Reviewing a minibinder against a bacterial mRNA interferase

This site on a bacterial mRNA interferase asks a binder to handle two kinds of chemistry at once. A tryptophan, a valine, a leucine and several prolines offer nonpolar surface, but acidic, basic and hydroxyl side chains lie among them. A 70-residue minibinder has to cover the nonpolar parts while leaving the polar groups either a partner or access to water.

The target sequence is: MVDYQWGVFWANLDPARGSEQAGVRPVLVVSVEEVNKVLPVLTVLSLTSLKEGRKIYPVEVFLPASETGLPRDSIAMAYQIRSIAKSRLGEKCGAIVSASLREQIRSAVKLYLDL

The starting binder sequence is: MSKYERYVAEIFETADDFNASKSILKQLRRWSRDYLERKLKEAETEKEKEEIREALELLEKKYKEAMAKQ

Predicted structure:
């Protein structure tokens, strides 16, 4: 059985409409698994690789490679939150297991959405 | 560089950053080609159509380069 929540998957964010972010990139599933099991959509945050000199803001979370299984350090961006169809997910390429890191992601999303 | 060529360049930069497998590279190519072909059908000017055709050529070049690294 594949659990979606807290998994990192390659995803097709195309076709985008208007100013939506387009492209194919790793995303972190944040929607709750009970809903993921029954709806054809789920909610993700886009990831980007950590580049030299990149500042990490409160609406972002640093993801160490050792804690995701990804080949490099990355950043989850709460302001890139998006609901997508499950059919847009490709291969799983990582996961967040740490309760502390999961809580950091919840906090960044809460901050971004004024929750 | 056109916005379509930038789209292609960013996809393959991300694929390299995250060490995309051969299966992921094939999937990236399929999804990106479908997106660009849809944009080509929607394009209203010959300039935009030519930019998209150039991006499709870049896509194939980048894909071949990425596959050869595997």
């Amino acid at each position: 059985m594949v659990d979606y929540q807290w998994g990192v998957f390659w995803a097709n964010l195309d076709p985008a409409r208007g100013s939506e972010q387009a492209g194919v990139r790793p995303v972190l599933v944040v929607s709750v698994e009970e809903v993921n099991k029954v709806l054809p959509v789920l909610t993700v945050l886009s990831l980007t690789s950590l580049k030299e000199g990149r500042k990490i803001y409160p609406v972002e979370v640093f993801l160490p490679a050792s804690e995701t299984g990804l080949p490099r350090d990355s950043i989850a961006m709460a302001y890139q939150i998006r609901s997508i169809a499950k059919s847009r997910l490709g291969e799983k390429c990582g996961a967040i297991v740490s309760a502390s890191l999961r809580e950091q992601i919840r906090s960044a999303v809460k901050l971004y959405l004024d929750l | 560089m056109s916005k379509y060529e930038r789209y292609v360049a960013e996809i393959f930069e991300t694929a390299d950053d995250f060490n995309a497998s051969k299966s992921i590279l094939k999937q990236l190519r399929r999804w990106s080609r479908d997106y660009l072909e849809r944009k080509l059908k929607e394009a209203e000017t010959e300039k935009e159509k030519e930019e998209i055709r150039e991006a499709l050529e870049l896509l194939e070049k980048k894909y071949k380069e990425a596959m050869a690294k595997q």

Every structure and every shift in binding described here comes from computation, not experiment.

In the starting model, the binder's first two helices and their connecting loop gather around target W10, which is contacted by binder T14, F18, A20, I24 and L28. To one side, binder E13 pairs with target K51, and binder D17 with target K51 and R72. Elsewhere, binder Y7 and Y35 meet target D14. Each round mutates the best design so far, called the incumbent.

Round 1 makes S32N, which is predicted to render the binder less potent than the starting design. Binder S32, in helix 2, only grazes target V24, and with asparagine the model finds no reliable placement for the binder. The larger amide may fit poorly beside the valine, although so faint a contact offers little explanation. The starting design remains the incumbent.

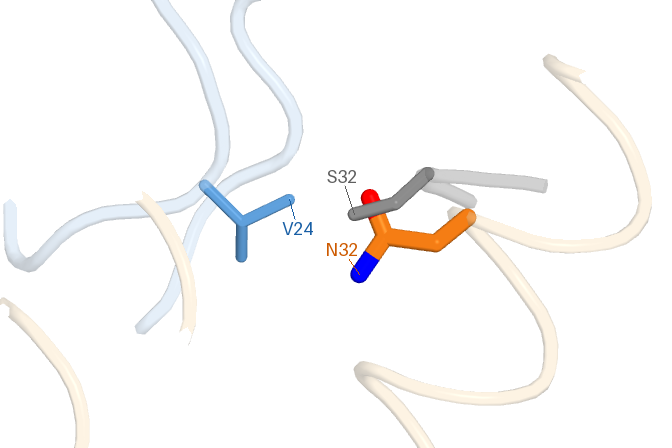
Binder S32N is shown near target V24, with the old side chain in gray, the new one in orange and the target residue in blue. Here and below, any dashes link polar atoms that lie close in one sampled model; only those that persist from model to model count as bonds in the text.

In round 2, the I24Q variant has a stronger modelled interaction with the target. At this helix 2 position, glutamine lies against target W10 and E91 just as isoleucine does, and binder I11 gains a contact with target V24. A plausible reading is that glutamine's methylenes still cover the tryptophan while its neutral amide makes a better neighbour for the glutamate. I24Q is carried forward.

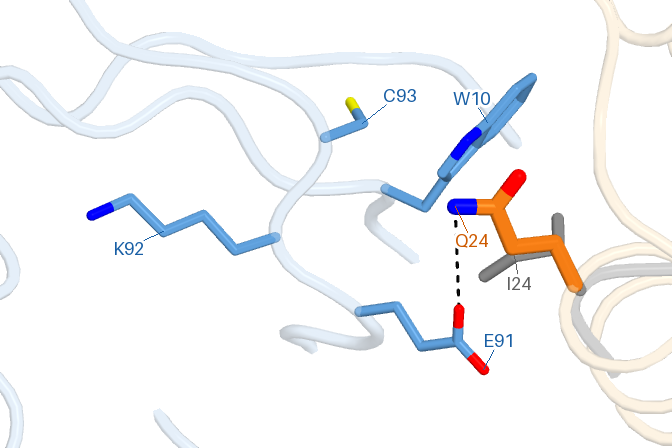
Binder I24Q is shown with target W10, E91, K92 and C93.

Round 3 tries A20H, and binding drops sharply, according to the model. Binder A20 sits in the loop with its methyl group against target W10, whereas the histidine variant yields no trustworthy complex. An imidazole ring is probably too large for the space between loop and tryptophan. Alanine stays.

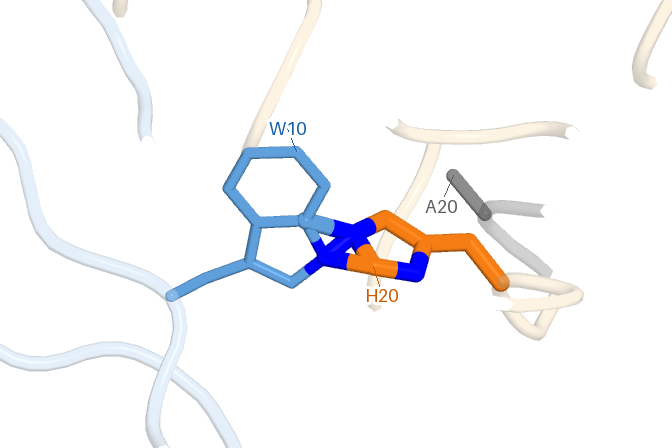
Binder A20H is shown beside target W10.

For the T14E variant in round 4, predicted binding is about unchanged. Threonine in helix 1 rests against target W10 and R25. Glutamate instead forms a salt bridge with R25 and a hydrogen bond to target T48, while binder F18 picks up contact with target R72. The new polar interactions may only repay the lost packing and the cost of stripping water from a carboxylate. The incumbent keeps T14.

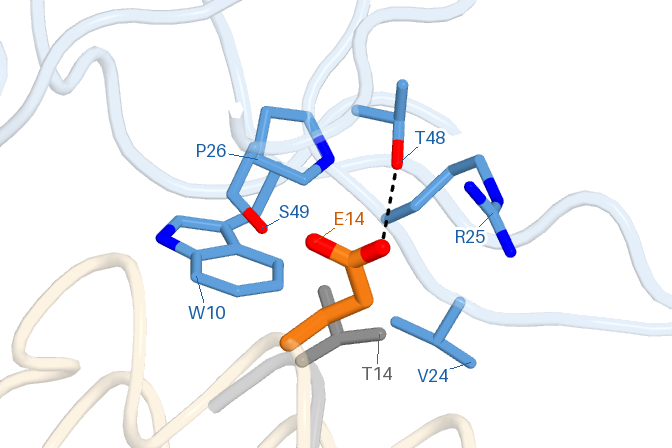
Binder T14E is shown among target residues including W10, R25 and T48.

Round 5 sets Q24K against the incumbent, and the variant is predicted to bind far more weakly. Glutamine contacts target W10 and E91, but with lysine the binder's position becomes uncertain. A nearby glutamate might seem to invite a positive charge, yet target K92 is also close, and a partly buried charge is costly. Taken together, isoleucine, glutamine and lysine suggest a preference for polarity without positive charge. Q24 is retained.

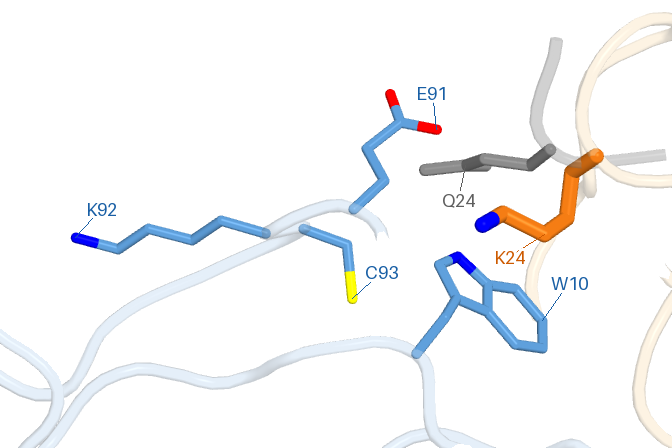
Binder Q24K is shown with target W10, E91, K92 and C93.

Round 6 combines D17Q+Q27S, which is expected to leave the binder much less potent. Binder D17, in helix 1, hydrogen bonds to target S49 and forms salt bridges with target K51 and R72, while binder Q27, in helix 2, only brushes target G90. The double mutant has no dependable bound structure. Removing the acid from a basic patch is the likelier cause, but neither mutation is tested alone, and both are dropped.

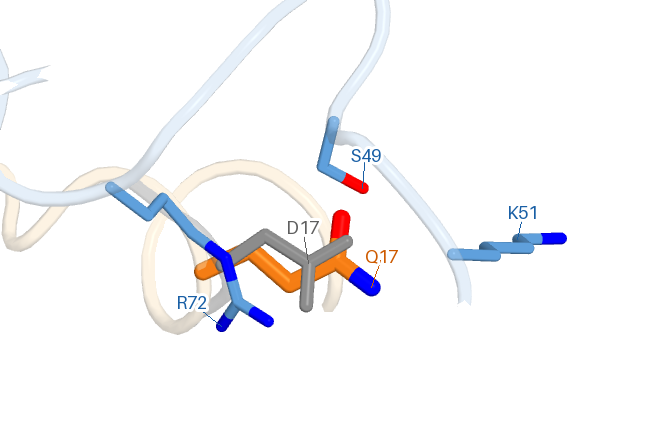
Binder D17Q is shown with target S49, K51 and R72.

In the T14W+N19W variant of round 7, the computed interaction is greatly weakened. Binder T14 lies against target W10 and R25, and binder N19, in the loop, against target P71. With both replaced, the model cannot settle on a binding geometry. The indole rings may crowd the interface around binder F18, though either one could be responsible. The incumbent stands.

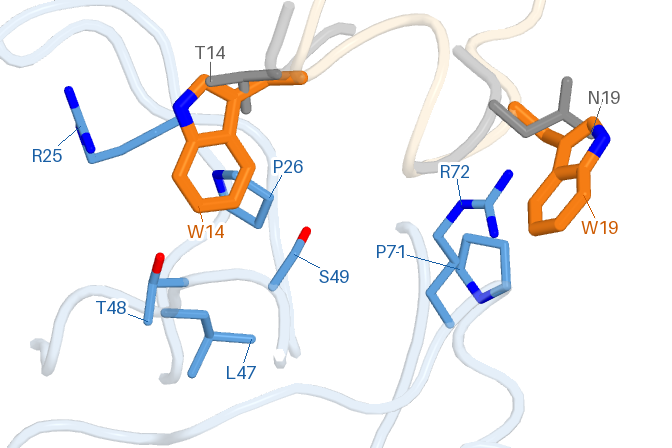
Binder T14W+N19W is shown with target residues including R25, P26, T48, P71 and R72.

Round 8 tries R38K, and modelled binding falls. Arginine in helix 2 just reaches target P15, whereas lysine makes no lasting contact with the target. Since the charge is conserved, arginine's reach or its flat guanidinium group may matter, but this marginal contact does not fully account for the loss. R38 stays.

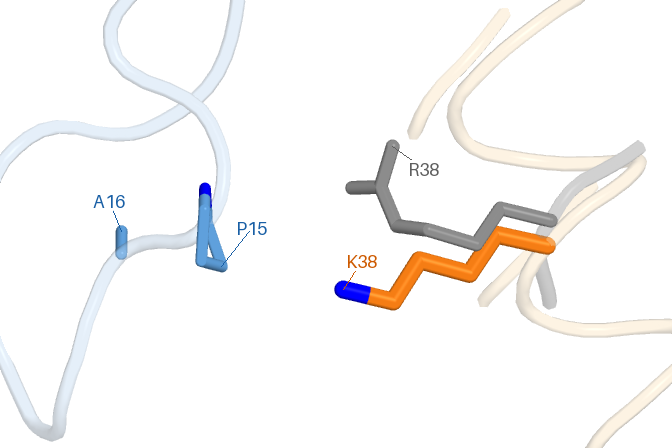
Binder R38K is shown near target P15 and A16.

For the Q27Y variant in round 9, predicted binding deteriorates severely. Binder Q27 makes only glancing contact with target G90, and the tyrosine variant cannot be placed with confidence. A lightly engaged position need not have spare room, and a rigid ring may collide with target backbone that flexible glutamine can avoid. The mutation is discarded.

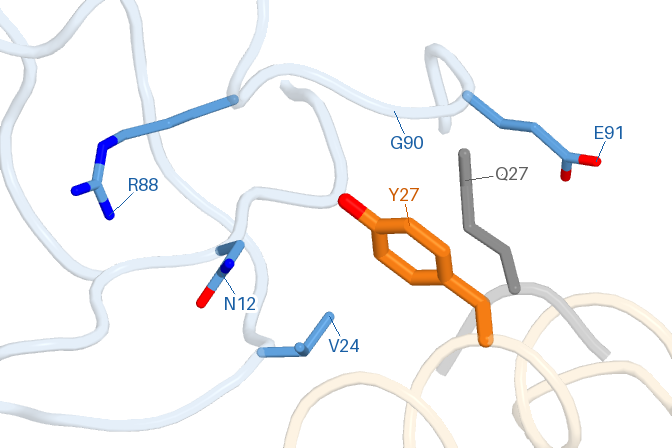
Binder Q27Y is shown with target N12, V24, R88, G90 and E91.

Round 10 compares N19E+K39R with the incumbent, and the variant is computed to bind more tightly. In the binder's loop, glutamate keeps asparagine's contact with target P71, while binder F18 loses its own contact with that proline. Binder position 39, in helix 2, has no persistent target contact as either lysine or arginine, so the contacts do not explain the gain. Added negative charge near target R72 could help, as could an effect of arginine on the helix, but the two cannot be separated. Both mutations join I24Q in the incumbent.

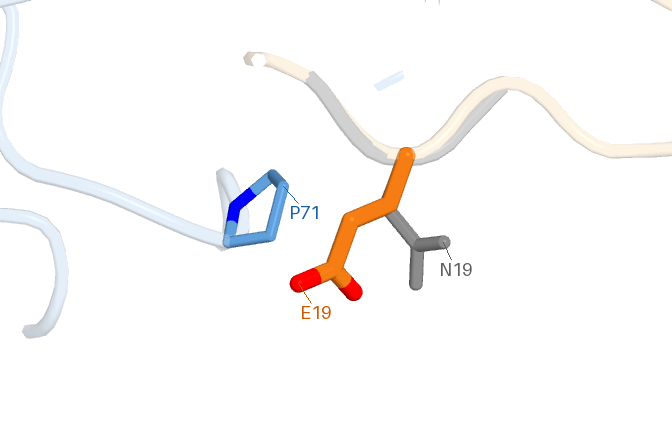
Binder N19E is shown beside target P71.

Round 11 makes L28I, which is predicted to render the binder more potent. Both isomers pack from helix 2 against target W10 and V24. With isoleucine, binder I11 also recovers a contact with target G23 that is present in the starting model. Moving the branch closer to the backbone may let the helices sit more snugly on this nonpolar patch. L28I is carried forward.

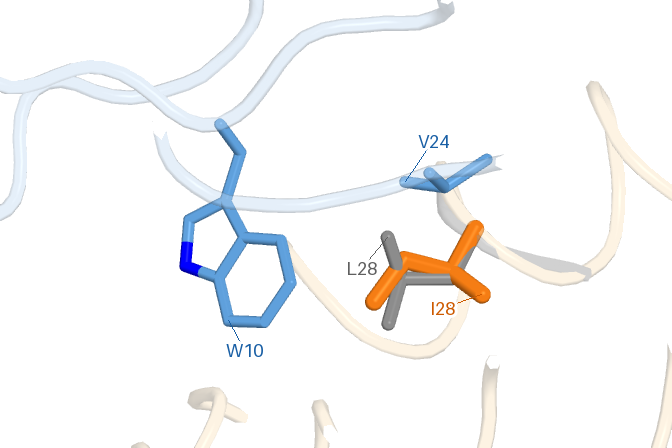
Binder L28I is shown with target W10 and V24.

In round 12, the Y35H variant has a weaker modelled interaction. Tyrosine in helix 2 spans target D14 and P15, but histidine reaches only D14. Helix 1 is affected too, as binder Y7 loses target G23 and binder I11 loses target V24. Aromatic rings stack well on proline, and the larger ring may help hold this end of both helices in place. The incumbent keeps Y35.

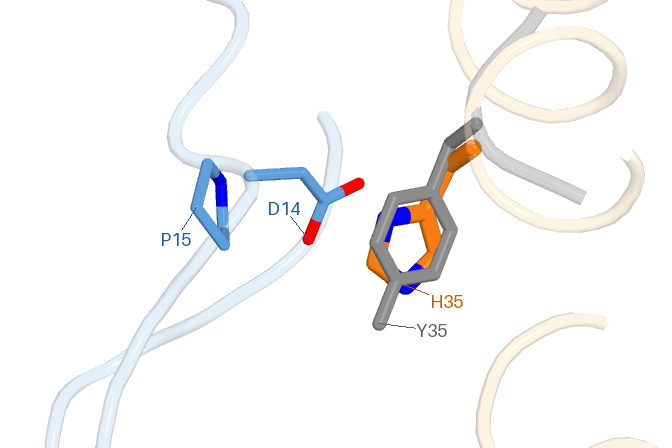
Binder Y35H is shown with target D14 and P15.

Round 13 tries A20M, and binding falls steeply in the prediction. Alanine's close fit against target W10 gives way to a complex with no well-defined arrangement. Methionine is flexible and usually a good partner for an aromatic ring, so its resemblance to histidine here points to a shortage of space more than a problem of polarity. The incumbent is unchanged.

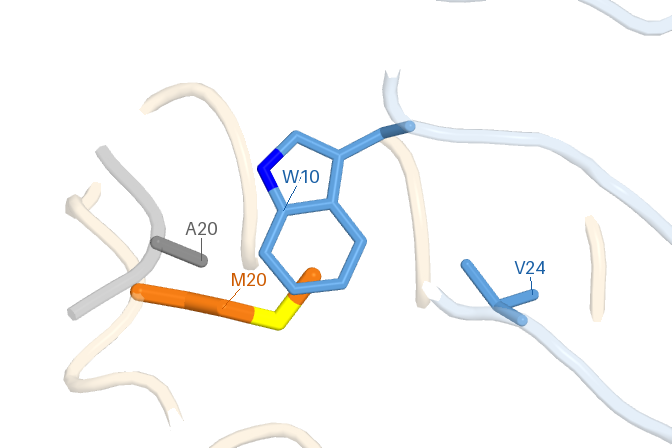
Binder A20M is shown with target W10 and V24.

For the A20G variant in round 14, binding is expected to deteriorate greatly. Glycine scarcely reaches target W10, and the contacts of binder Y7 with target G23 and binder I11 with target V24 disappear. Deleting the methyl group removes packing and probably loosens the loop. Alanine appears large enough to touch the tryptophan yet small enough to let its neighbours approach, and it is retained.

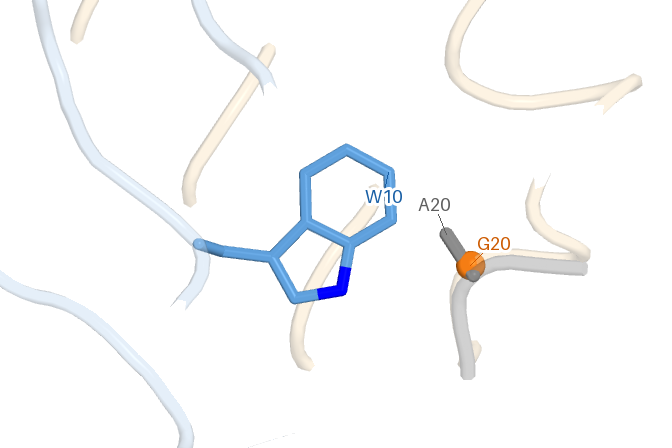
Binder A20G is shown beside target W10.

Round 15 sets A20Q+Y35S against the incumbent, and the variant binds far more weakly in the model. Glutamine fails to maintain alanine's contact with target W10, and serine keeps target D14 but gives up P15. Binder T14 gains target P26, while binder I11 loses target G23. Earlier rounds show both mutated positions to be sensitive, so each may contribute, in unknown proportion. Neither mutation is kept.

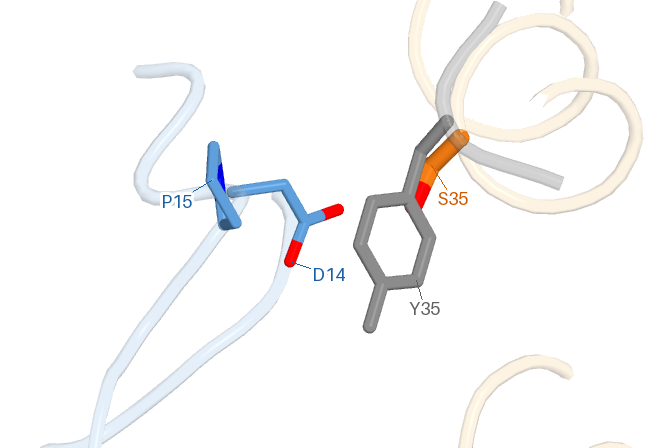
Binder Y35S is shown with target D14 and P15.

Round 16 introduces A15P+F18Y, both in helix 1, and is predicted to make the binder much less potent. Proline packs against target W10 and V24, where alanine only skims W10. Tyrosine keeps most of phenylalanine's packing, adds target P71, and hydrogen bonds to target S74 and the backbone of target T48 and S49. Binder D17 also gains a backbone hydrogen bond with target R72.

Against these gains, binder E13 loses its salt bridge to target K51, binder T14 leaves target W10, and binder Y7 leaves target G23. Proline may distort the helix, or the added hydroxyl may shift the ring in its pocket, and the pairing leaves the cause open. New hydrogen bonds alone are evidently a poor guide to the outcome. The incumbent stands.

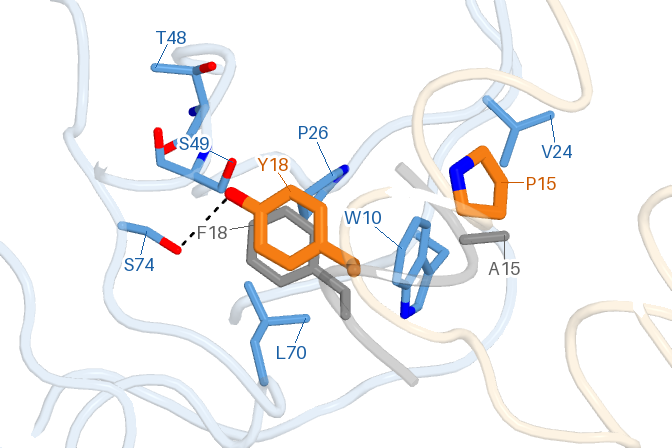
Binder A15P+F18Y is shown with target W10, V24, P26, T48, S49, L70 and S74.

In the D17E variant of round 17, the computed interaction is roughly preserved. Glutamate keeps the hydrogen bond to target S49 and the salt bridge to target K51, and it still touches target R72, though no longer as an ion pair. The long, flexible basic side chains seem able to accommodate either acid. With no clear gain, D17 stays.

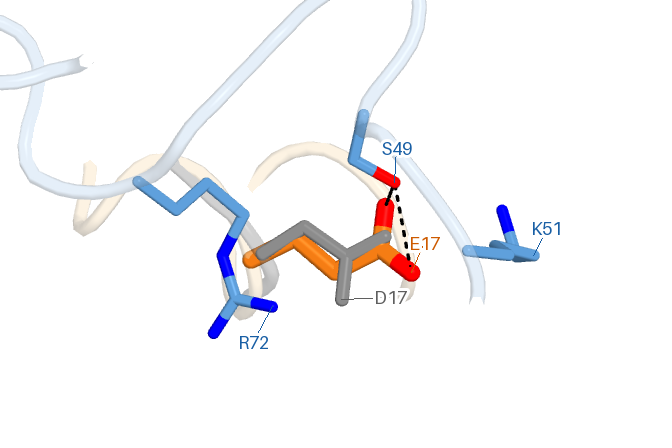
Binder D17E is shown with target S49, K51 and R72.

The best design overall is the incumbent from round 11, N19E+I24Q+L28I+K39R. It is predicted to bind far better than the starting design, and its interface is modelled with confidence.

Its sequence is: MSKYERYVAEIFETADDFEASKSQLKQIRRWSRDYLERRLKEAETEKEKEEIREALELLEKKYKEAMAKQ

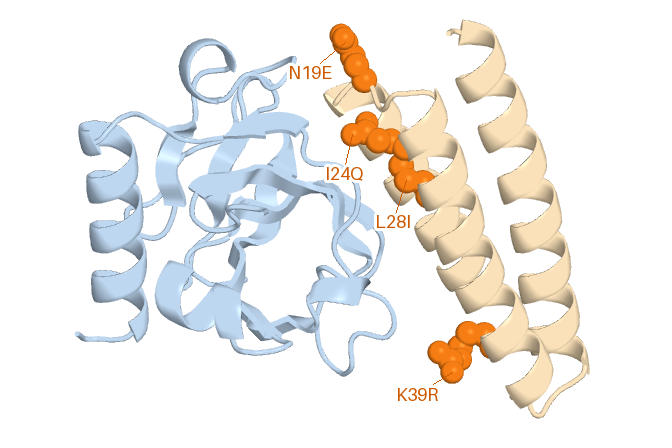
The final complex is shown with the target in pale blue, the binder in pale orange and the side chains that differ from the start as orange spheres.

The predictions favor a binder that fits closely around target W10. That means alanine at binder position 20, neutral polar glutamine at 24 beside target E91, and isoleucine at 28 across target W10 and V24. Binder F18 fills the adjoining pocket lined by target P26, T48, S49 and L70, although it is never varied alone. At target K51 and R72, the favored design presents acids, with E13 and either aspartate or glutamate at binder position 17, while position 14 accepts threonine or glutamate. Over target D14 and P15, tyrosine is preferred at binder position 35, with arginine at 38. Binder Y7, I11 and W31 supply further packing, and binder S21 and S23 hydrogen bond to target E91, all untested by mutation. Binder E19 and R39 are supported only as a pair.

On the binder, the predictions argue against enlarging or shrinking A20, placing lysine at 24, and trimming the ring at 35. They also disfavor tyrosine at 27 and asparagine at 32, even though the original residues hardly meet the target. Neutralizing position 17, putting tryptophans at 14 and 19, and combining proline at 15 with tyrosine at 18 all look unfavorable too, with the caution that this evidence comes only from double mutants.